A minibinder against a thioredoxin-like protein from Mucilaginibacter

The binder covers a surface of this thioredoxin-like protein where a tryptophan-flanked pair of cysteines meets several loops and short helices, mixing hydrophobic side chains with charged ones and exposed backbone. The binder is a 66-residue miniprotein with three helices. All structures here are computed, and each effect comes from comparing predicted interfaces, with nothing measured.

Target sequence: MKISLALMFMLLSFGSFAQTTPAPATDVLKTAYTKAQNEHKTVLLMFHASWCGWCKKMTASIEDPTCSKFFDDNYIVVYLDVLERDDKKDLENAGGLDVMKSFNGDPKGGIPFWVFIDANGKALGNSYLPPANGTPATSKDNVGCPAADNEVAYFVSLLKSTSKLTDDQLATIKTRFLKNAPVSSNAN

Starting binder: EELDESELTPEELAFLRRAAQEIEEDSGPYRHMMREFKAKFPNSKNFDLFERILERERDEFIDSLQ

Predicted starting complex, target first:
Amino acid sequence: MKISLALMFMLLSFGSFAQTTPAPATDVLKTAYTKAQNEHKTVLLMFHASWCGWCKKMTASIEDPTCSKFFDDNYIVVYLDVLERDDKKDLENAGGLDVMKSFNGDPKGGIPFWVFIDANGKALGNSYLPPANGTPATSKDNVGCPAADNEVAYFVSLLKSTSKLTDDQLATIKTRFLKNAPVSSNAN
Amino acid sequence: EELDESELTPEELAFLRRAAQEIEEDSGPYRHMMREFKAKFPNSKNFDLFERILERERDEFIDSLQ
């Protein structure tokens, strides 16, 4: 009992501590593209982190029972975990930031960052809302989780151009995403 | 360009401090915080200053994660 029976147990515990390691980002995308090809769907790629409240609102909106079937029928929804704090880096998909940058996502534009991608890996549109003056969108134009009228309208326009969603289905999604605007019982 | 927080009113500065604490949950688009600032302080002369300070806070947070 003088020689580290506790040390022996700690070493054995470390051998079993791993949660499933997240797949590398390129493997996640390869699987998503194959599934999109087989199912004739568009990939909706989301970059998120465990600390990101607006990322959680985005996921909750997509998974809401009022519209989740519409997304499930038209998209392969895929998540890549990026930008975790030091104590949670093991949640990240390896290479996720490189993939984000390859889709013109700048980390300083924040998350969620999302991209519509065809089954062959070609980007169709992303969360950077083009300015009204016609200048190219940049990371300052990231809408993140759509909530304001113009943000939701932009998102819905991308849904329309990348899916077979009907106008009624798009209206349902619009109504759900408009609820993401913060509630202030006394602001108005 | 130097950002002088002392140009904010005490109420604007208190709002900035709360917004900066939420950066970790809203590190992406700060448009939500700008909408709330404009709603609370509709006559402020500090919209541009407030926005630039929030951008600096977000950039520093994101840099700390890379």

In the starting model, binder helix 1 and the following loop lie against target Trp51, Gly53, Trp54 and Arg85. Helix 2 forms salt bridges with target Asp141 and Glu151, while helix 3 runs past target Trp51, Leu83, Pro107 and Lys108. Every substitution is in the binder, and each mutant is compared with the parent sequence, meaning the best design so far.

1. Checked in silico, E24M+L65V looks like a binder downgrade. In helix 1, Glu24 forms a salt bridge with target Arg85, whereas neutral methionine makes only a backbone hydrogen bond to it. Near the end of helix 3, Leu65 rests against target Trp51, Leu83 and Arg85, and the shorter valine no longer reaches Trp51. Either loss could account for the result, and the starting sequence remains the parent.

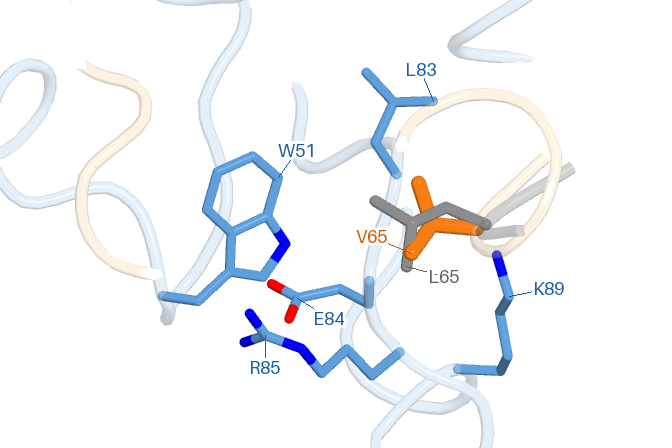
L65V beside target Trp51, Leu83, Arg85 and Lys89, with the old side chain in gray, the new one in orange and target residues in blue. Dashes in these pictures mark polar contacts in a single prediction; the description keeps to bonds found in a majority of the models.

2. If L65F is engineered into this binder, the target is predicted to find it a much looser partner. The mutant cannot be placed on the target with confidence, so its contacts are unknown. A rigid ring may be too bulky for the space leucine occupies between target Trp51, Leu83 and Arg85. Leu65 stays.

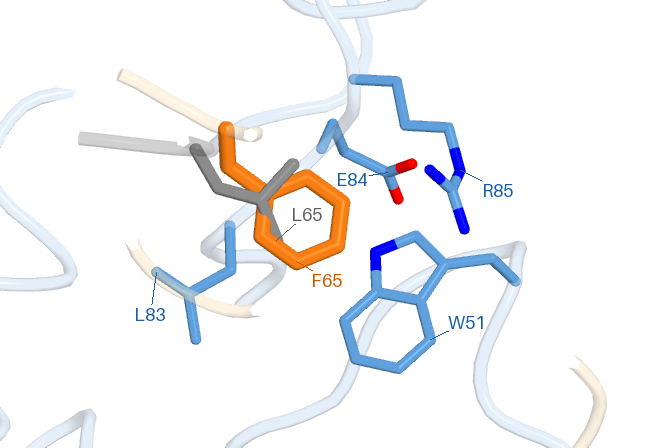
L65F with target Trp51, Leu83, Glu84 and Arg85.

3. With E24L+D59Y+D63W, the binder is predicted to underperform the parent sequence by a wide margin. Three acids become hydrophobic or aromatic: Glu24, which pairs with target Arg85, and Asp59 and Asp63 in helix 3, which respectively touch and pair with target Lys108. No reliable binding mode emerges. Removing negative charge opposite basic residues is a plausible cause, though no single substitution can be blamed, and all are dropped.

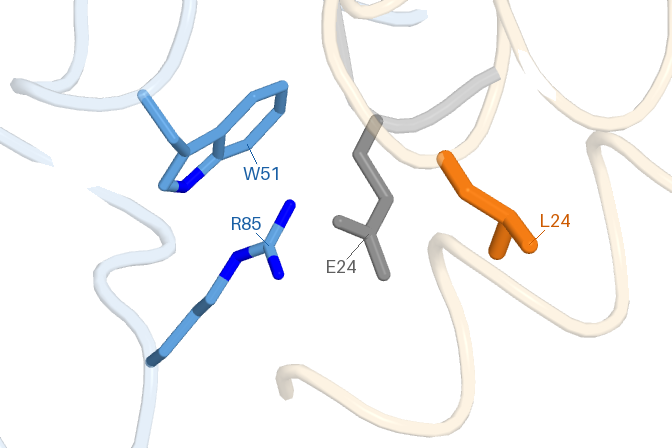
E24L near target Trp51 and Arg85.

4. In the presence of I62F, predicted binding to the target is greatly enhanced. Ile62, in helix 3, contacts target Pro107 and Lys108. Phenylalanine retains these and extends to target Trp51 and Gly110, suggesting that its flat ring fills a hydrophobic space that isoleucine leaves partly open. Elsewhere, binder Asp26 gains backbone hydrogen bonds with target Gly53 and Trp54, and binder Ser27 meets target Cys52, although binder Asp26 and His32 stop packing against Trp54. This mutant becomes the parent sequence.

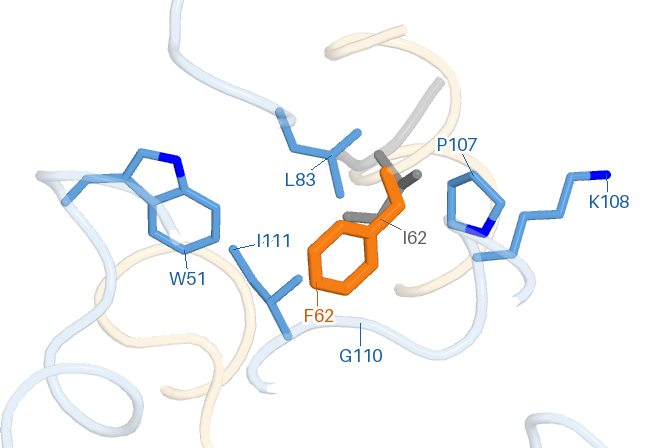
I62F among target Trp51, Leu83, Pro107, Lys108, Gly110 and Ile111.

5. E25V looks like a large downgrade when checked in silico. Both glutamate and valine at this helix 1 position only graze target Trp51 and Arg85, so direct contacts do not explain the result. Next door, binder Asp26 loses its backbone hydrogen bond with target Trp54, and binder Ser27 loses contact with target Ile111. Beta-branched valine is a poor helix former and may distort this stretch. Glu25 is retained.

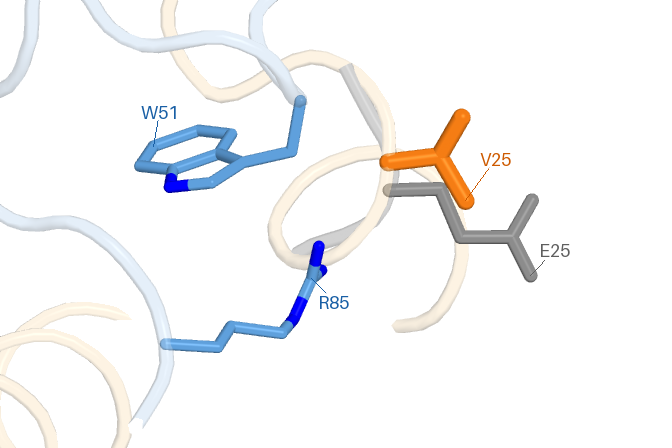
E25V beside target Trp51 and Arg85.

6. If E24N+E36D+D59F is built into the binder, the target is expected to find it a looser partner. In the current parent, Glu24 holds target Arg85 through a backbone hydrogen bond, which asparagine preserves. Position 36, in helix 2, hardly reaches the target with either acid, and Phe59 lies against target Lys108 as aspartate does. The losses appear elsewhere: binder Arg35 gives up its salt bridge with target Glu151, and binder Phe62 leaves target Pro107. Which substitution causes them is unclear, and the parent is unchanged.

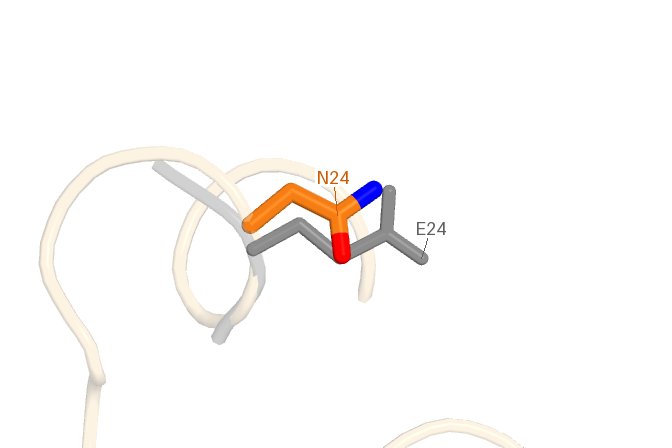
E24N, with no target residue close enough to be drawn.

7. Assessed computationally, E24A+D59E+F62I falls far short of the parent sequence. Ala24 keeps the backbone hydrogen bond to target Arg85, and Glu59 keeps the contact with target Lys108. Ile62 touches target Leu83, Pro107 and Lys108 but misses Trp51 and Gly110, while binder Ser27 comes away from target Cys52 and Ile111. Since I62F alone gives a large predicted gain, reversing it is the likeliest cause. None of these is carried forward.

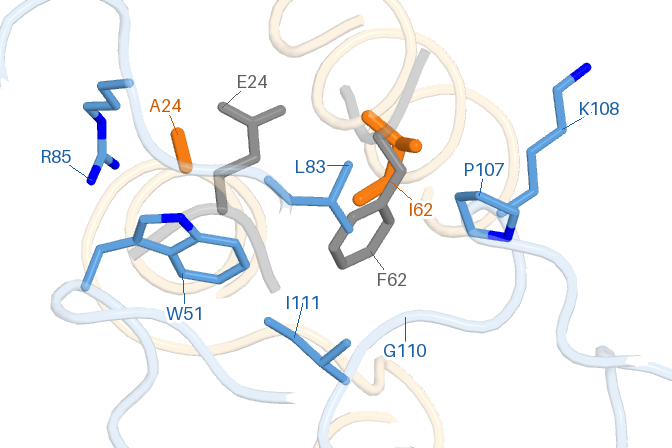
F62I and E24A with target Trp51, Leu83, Arg85, Pro107, Lys108 and Gly110.

8. With R58E+F61Y present, binding appears sharply diminished in the prediction. In helix 3 of the parent, Arg58 hydrogen-bonds to the backbone of target Lys108, and Phe61 sits against target Trp51. The mutant's placement is too uncertain to read contacts from. Glutamate cannot donate a hydrogen bond to a backbone carbonyl, and tyrosine may push a hydroxyl into a nonpolar contact, but the two effects cannot be separated. Both parent residues stay.

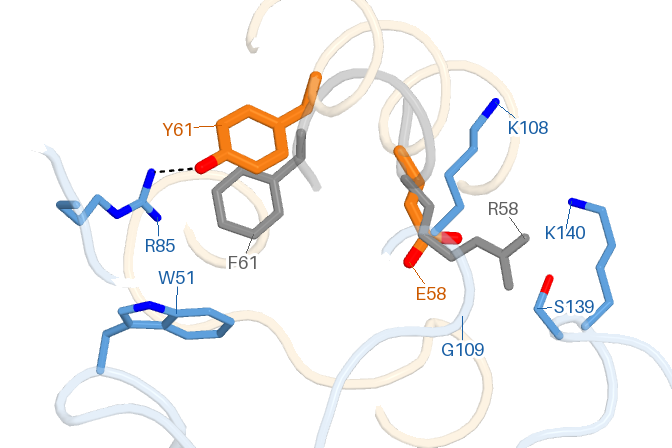
R58E and F61Y with target Trp51, Arg85, Lys108, Gly109, Ser139 and Lys140.

9. In silico, P29H looks like a major downgrade. Pro29, in the loop before helix 2, leans on target Trp54. Histidine keeps that contact and adds a hydrogen bond to the backbone of target Val143, yet binder Ser27 parts from target Cys52 and binder Glu55 from target Lys140. Proline restricts backbone rotation, so it may hold the loop in a shape worth more than the added bond. It remains in the parent.

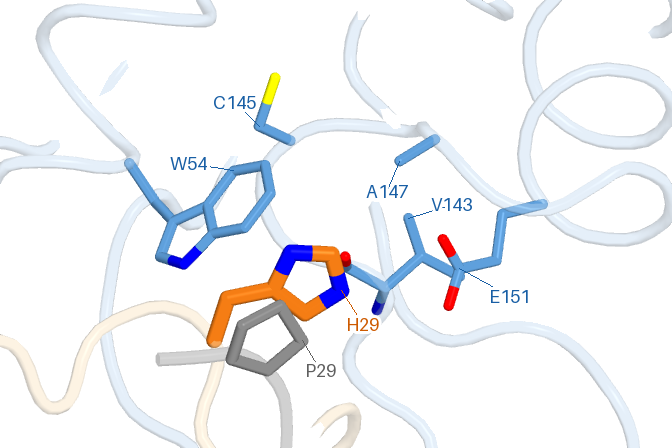
P29H near target Trp54, Val143, Cys145, Ala147 and Glu151.

10. If the binder carries E24Q+F62I, the target is predicted to hold it much more loosely. Gln24 maintains the backbone hydrogen bond to target Arg85, while Ile62 falls back to target Pro107 and Lys108. The backbone hydrogen bonds from binder Asp26 to target Gly53 and Trp54 also go, as does the contact of binder Ser27 with target Cys52. These are the interactions that arrive with I62F, which again points to position 62. The parent stands.

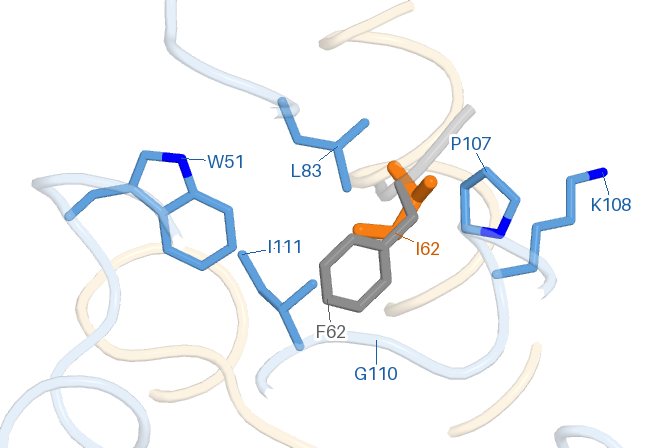
F62I among target Trp51, Leu83, Pro107, Lys108, Gly110 and Ile111.

11. Assessed by modelling, F62W substantially underperforms the parent sequence. Tryptophan keeps phenylalanine's contacts with target Trp51, Pro107, Lys108 and Gly110 and also reaches Leu83 and Ile111, but binder Glu55 loses touch with target Lys140. Touching more residues need not mean fitting better, and the larger ring may crowd the site and displace helix 3. With isoleucine apparently too small and tryptophan too large, Phe62 is kept.

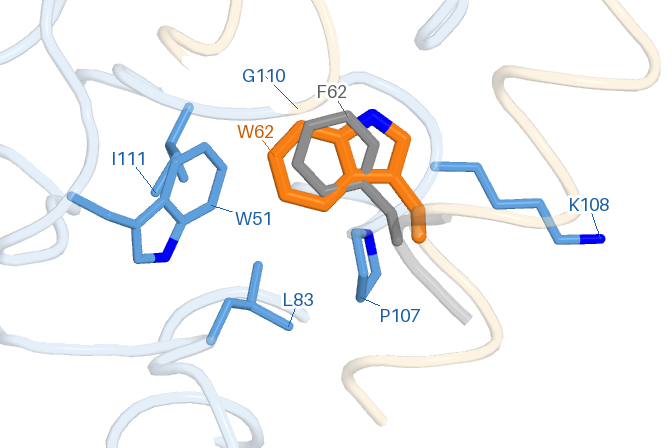
F62W among target Trp51, Leu83, Pro107, Lys108, Gly110 and Ile111.

12. In the presence of E36R, predicted binding appears essentially unaffected. Glu36 only brushes target Ser185, whereas the longer arginine contacts and hydrogen-bonds to target Asn186. Binder Tyr30 also meets target Lys140. Asn186 lies near the target's C-terminus, where the chain may be too mobile for a new bond to add much. The parent sequence stays as it is.

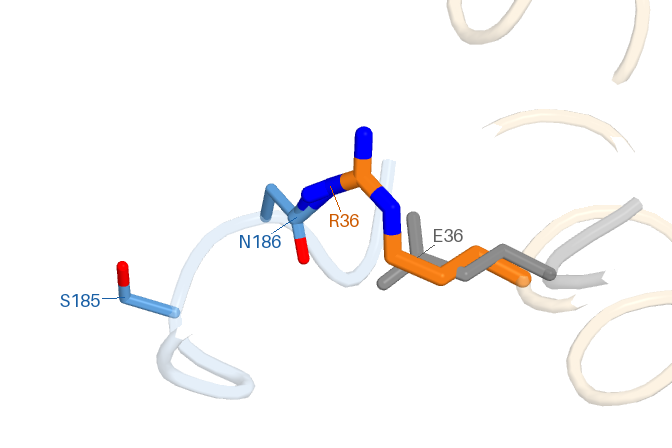
E36R beside target Ser185 and Asn186.

13. Checked in silico, E24R+Q66I looks like a binder upgrade. Arg24 makes the same backbone hydrogen bond to target Arg85 as glutamate, despite the reversed charge. At the binder's C-terminus, Ile66 touches target Leu97 and Pro107 as glutamine does, and a nonpolar side chain plausibly suits them better. Binder Arg58 gains contact with target Gly109 and a hydrogen bond to target Ser139, while binder Phe62 loses target Pro107 and binder Asp63 its salt bridge with target Lys108. Neither substitution can be credited alone, and both enter the parent sequence.

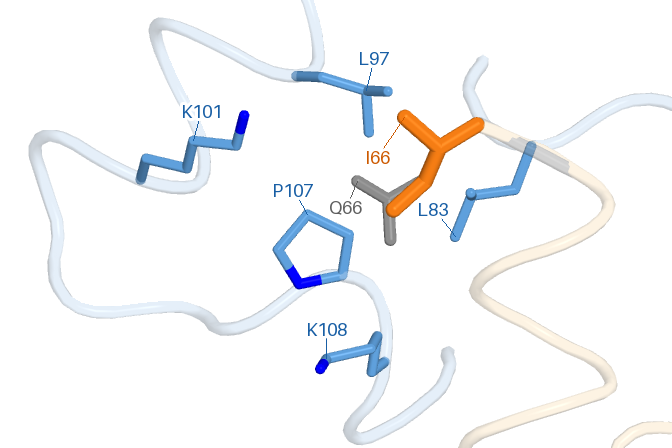
Q66I with target Leu83, Leu97, Lys101, Pro107 and Lys108.

14. If R31D+R58Q is engineered in, the target is expected to find the binder a far looser partner. Arg31, in helix 2, lies against target Asp141 and Val143 and pairs with target Glu151. Aspartate forfeits these contacts and puts a negative charge close to Asp141. Gln58 hydrogen-bonds to the backbone of target Lys108 but lacks arginine's hold on target Gly109 and Ser139, and binder Glu51 loses a salt bridge with target Lys140. Charge repulsion and the shorter reach at position 58 may both contribute. Neither substitution is kept.

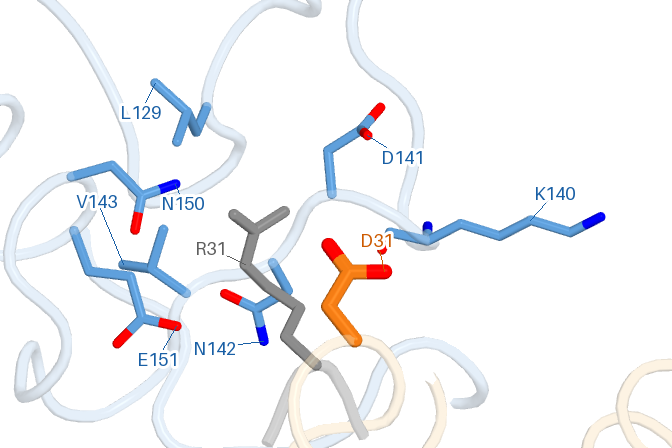
R31D near target Lys140, Asp141, Val143 and Glu151.

15. With R31N+H32R+E36R, the binder is predicted to outperform the parent sequence. Asn31 gives up the salt bridge with target Glu151 but hydrogen-bonds to target Asp141 and the backbone of Lys140. His32 contacts target Pro182, whereas Arg32 lies against target Trp54, hydrogen-bonds to the backbone of target Val143 and Cys145, and takes over the pairing with Glu151. Binder Glu22 gains a hydrogen bond to target Trp54, though binder Pro29 shifts from Trp54 to Val143. Arg36 makes no lasting contact and has little effect when tried alone, so the gain probably comes from positions 31 and 32, in unknown proportion. All three are adopted.

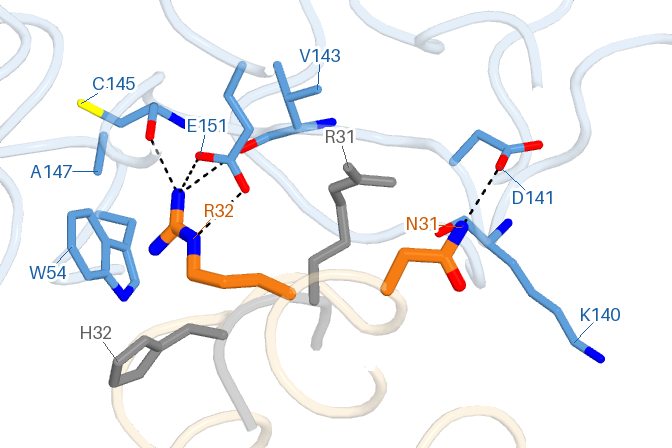
R31N and H32R with target Trp54, Lys140, Asp141, Val143, Cys145 and Glu151.

The best design overall is mutant 15, which carries E24R+R31N+H32R+E36R+I62F+Q66I. It ranks far above the starting binder, and its interface is predicted with confidence.

Final binder: EELDESELTPEELAFLRRAAQEIREDSGPYNRMMRRFKAKFPNSKNFDLFERILERERDEFFDSLI

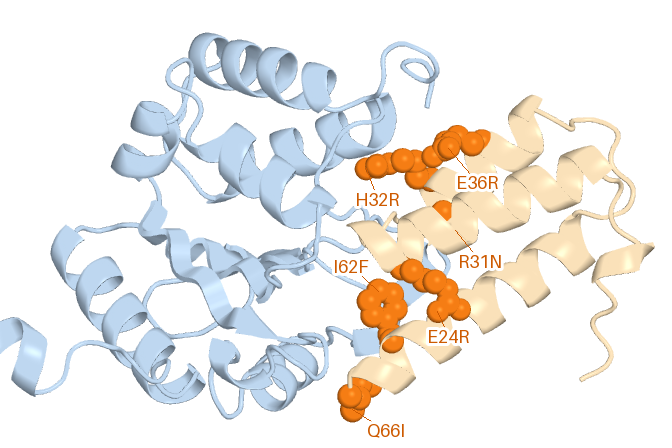
The whole final complex, with the target in pale blue, the binder in pale orange and side chains that differ from the start as orange spheres.

The predictions favor a closely fitted hydrophobic face on binder helix 3, set against target Trp51, Leu83, Pro107 and Gly110. Phenylalanine at position 62 has the clearest support, with both isoleucine and tryptophan doing much worse. Phe61, Leu65 and Ile66 complete this face, and an aromatic ring at position 65 is disfavored.

Around that face, the predictions favor polar side chains matched to the target's charges and exposed backbone. Binder Asn31 and Arg32 supply hydrogen-bond donors and positive charge to the target's Lys140 to Glu151 stretch, where binder Arg35 also pairs with Glu151. Binder Arg58 reaches target Ser139 and the Lys108 backbone, while binder Glu55 and Asp63 pair with target Lys140 and Lys108, respectively. An acid at position 31, loss of Arg58 and aromatics in place of Asp59 or Asp63 all occur in poorer mutants, though only alongside other substitutions.

Finally, the models favor keeping Glu25 and Pro29, probably to preserve the shape of the binder segment that meets target Trp51, Gly53 and Trp54. Position 24 binds through its backbone in the later models and has no established side-chain preference, and position 36 appears to contribute little.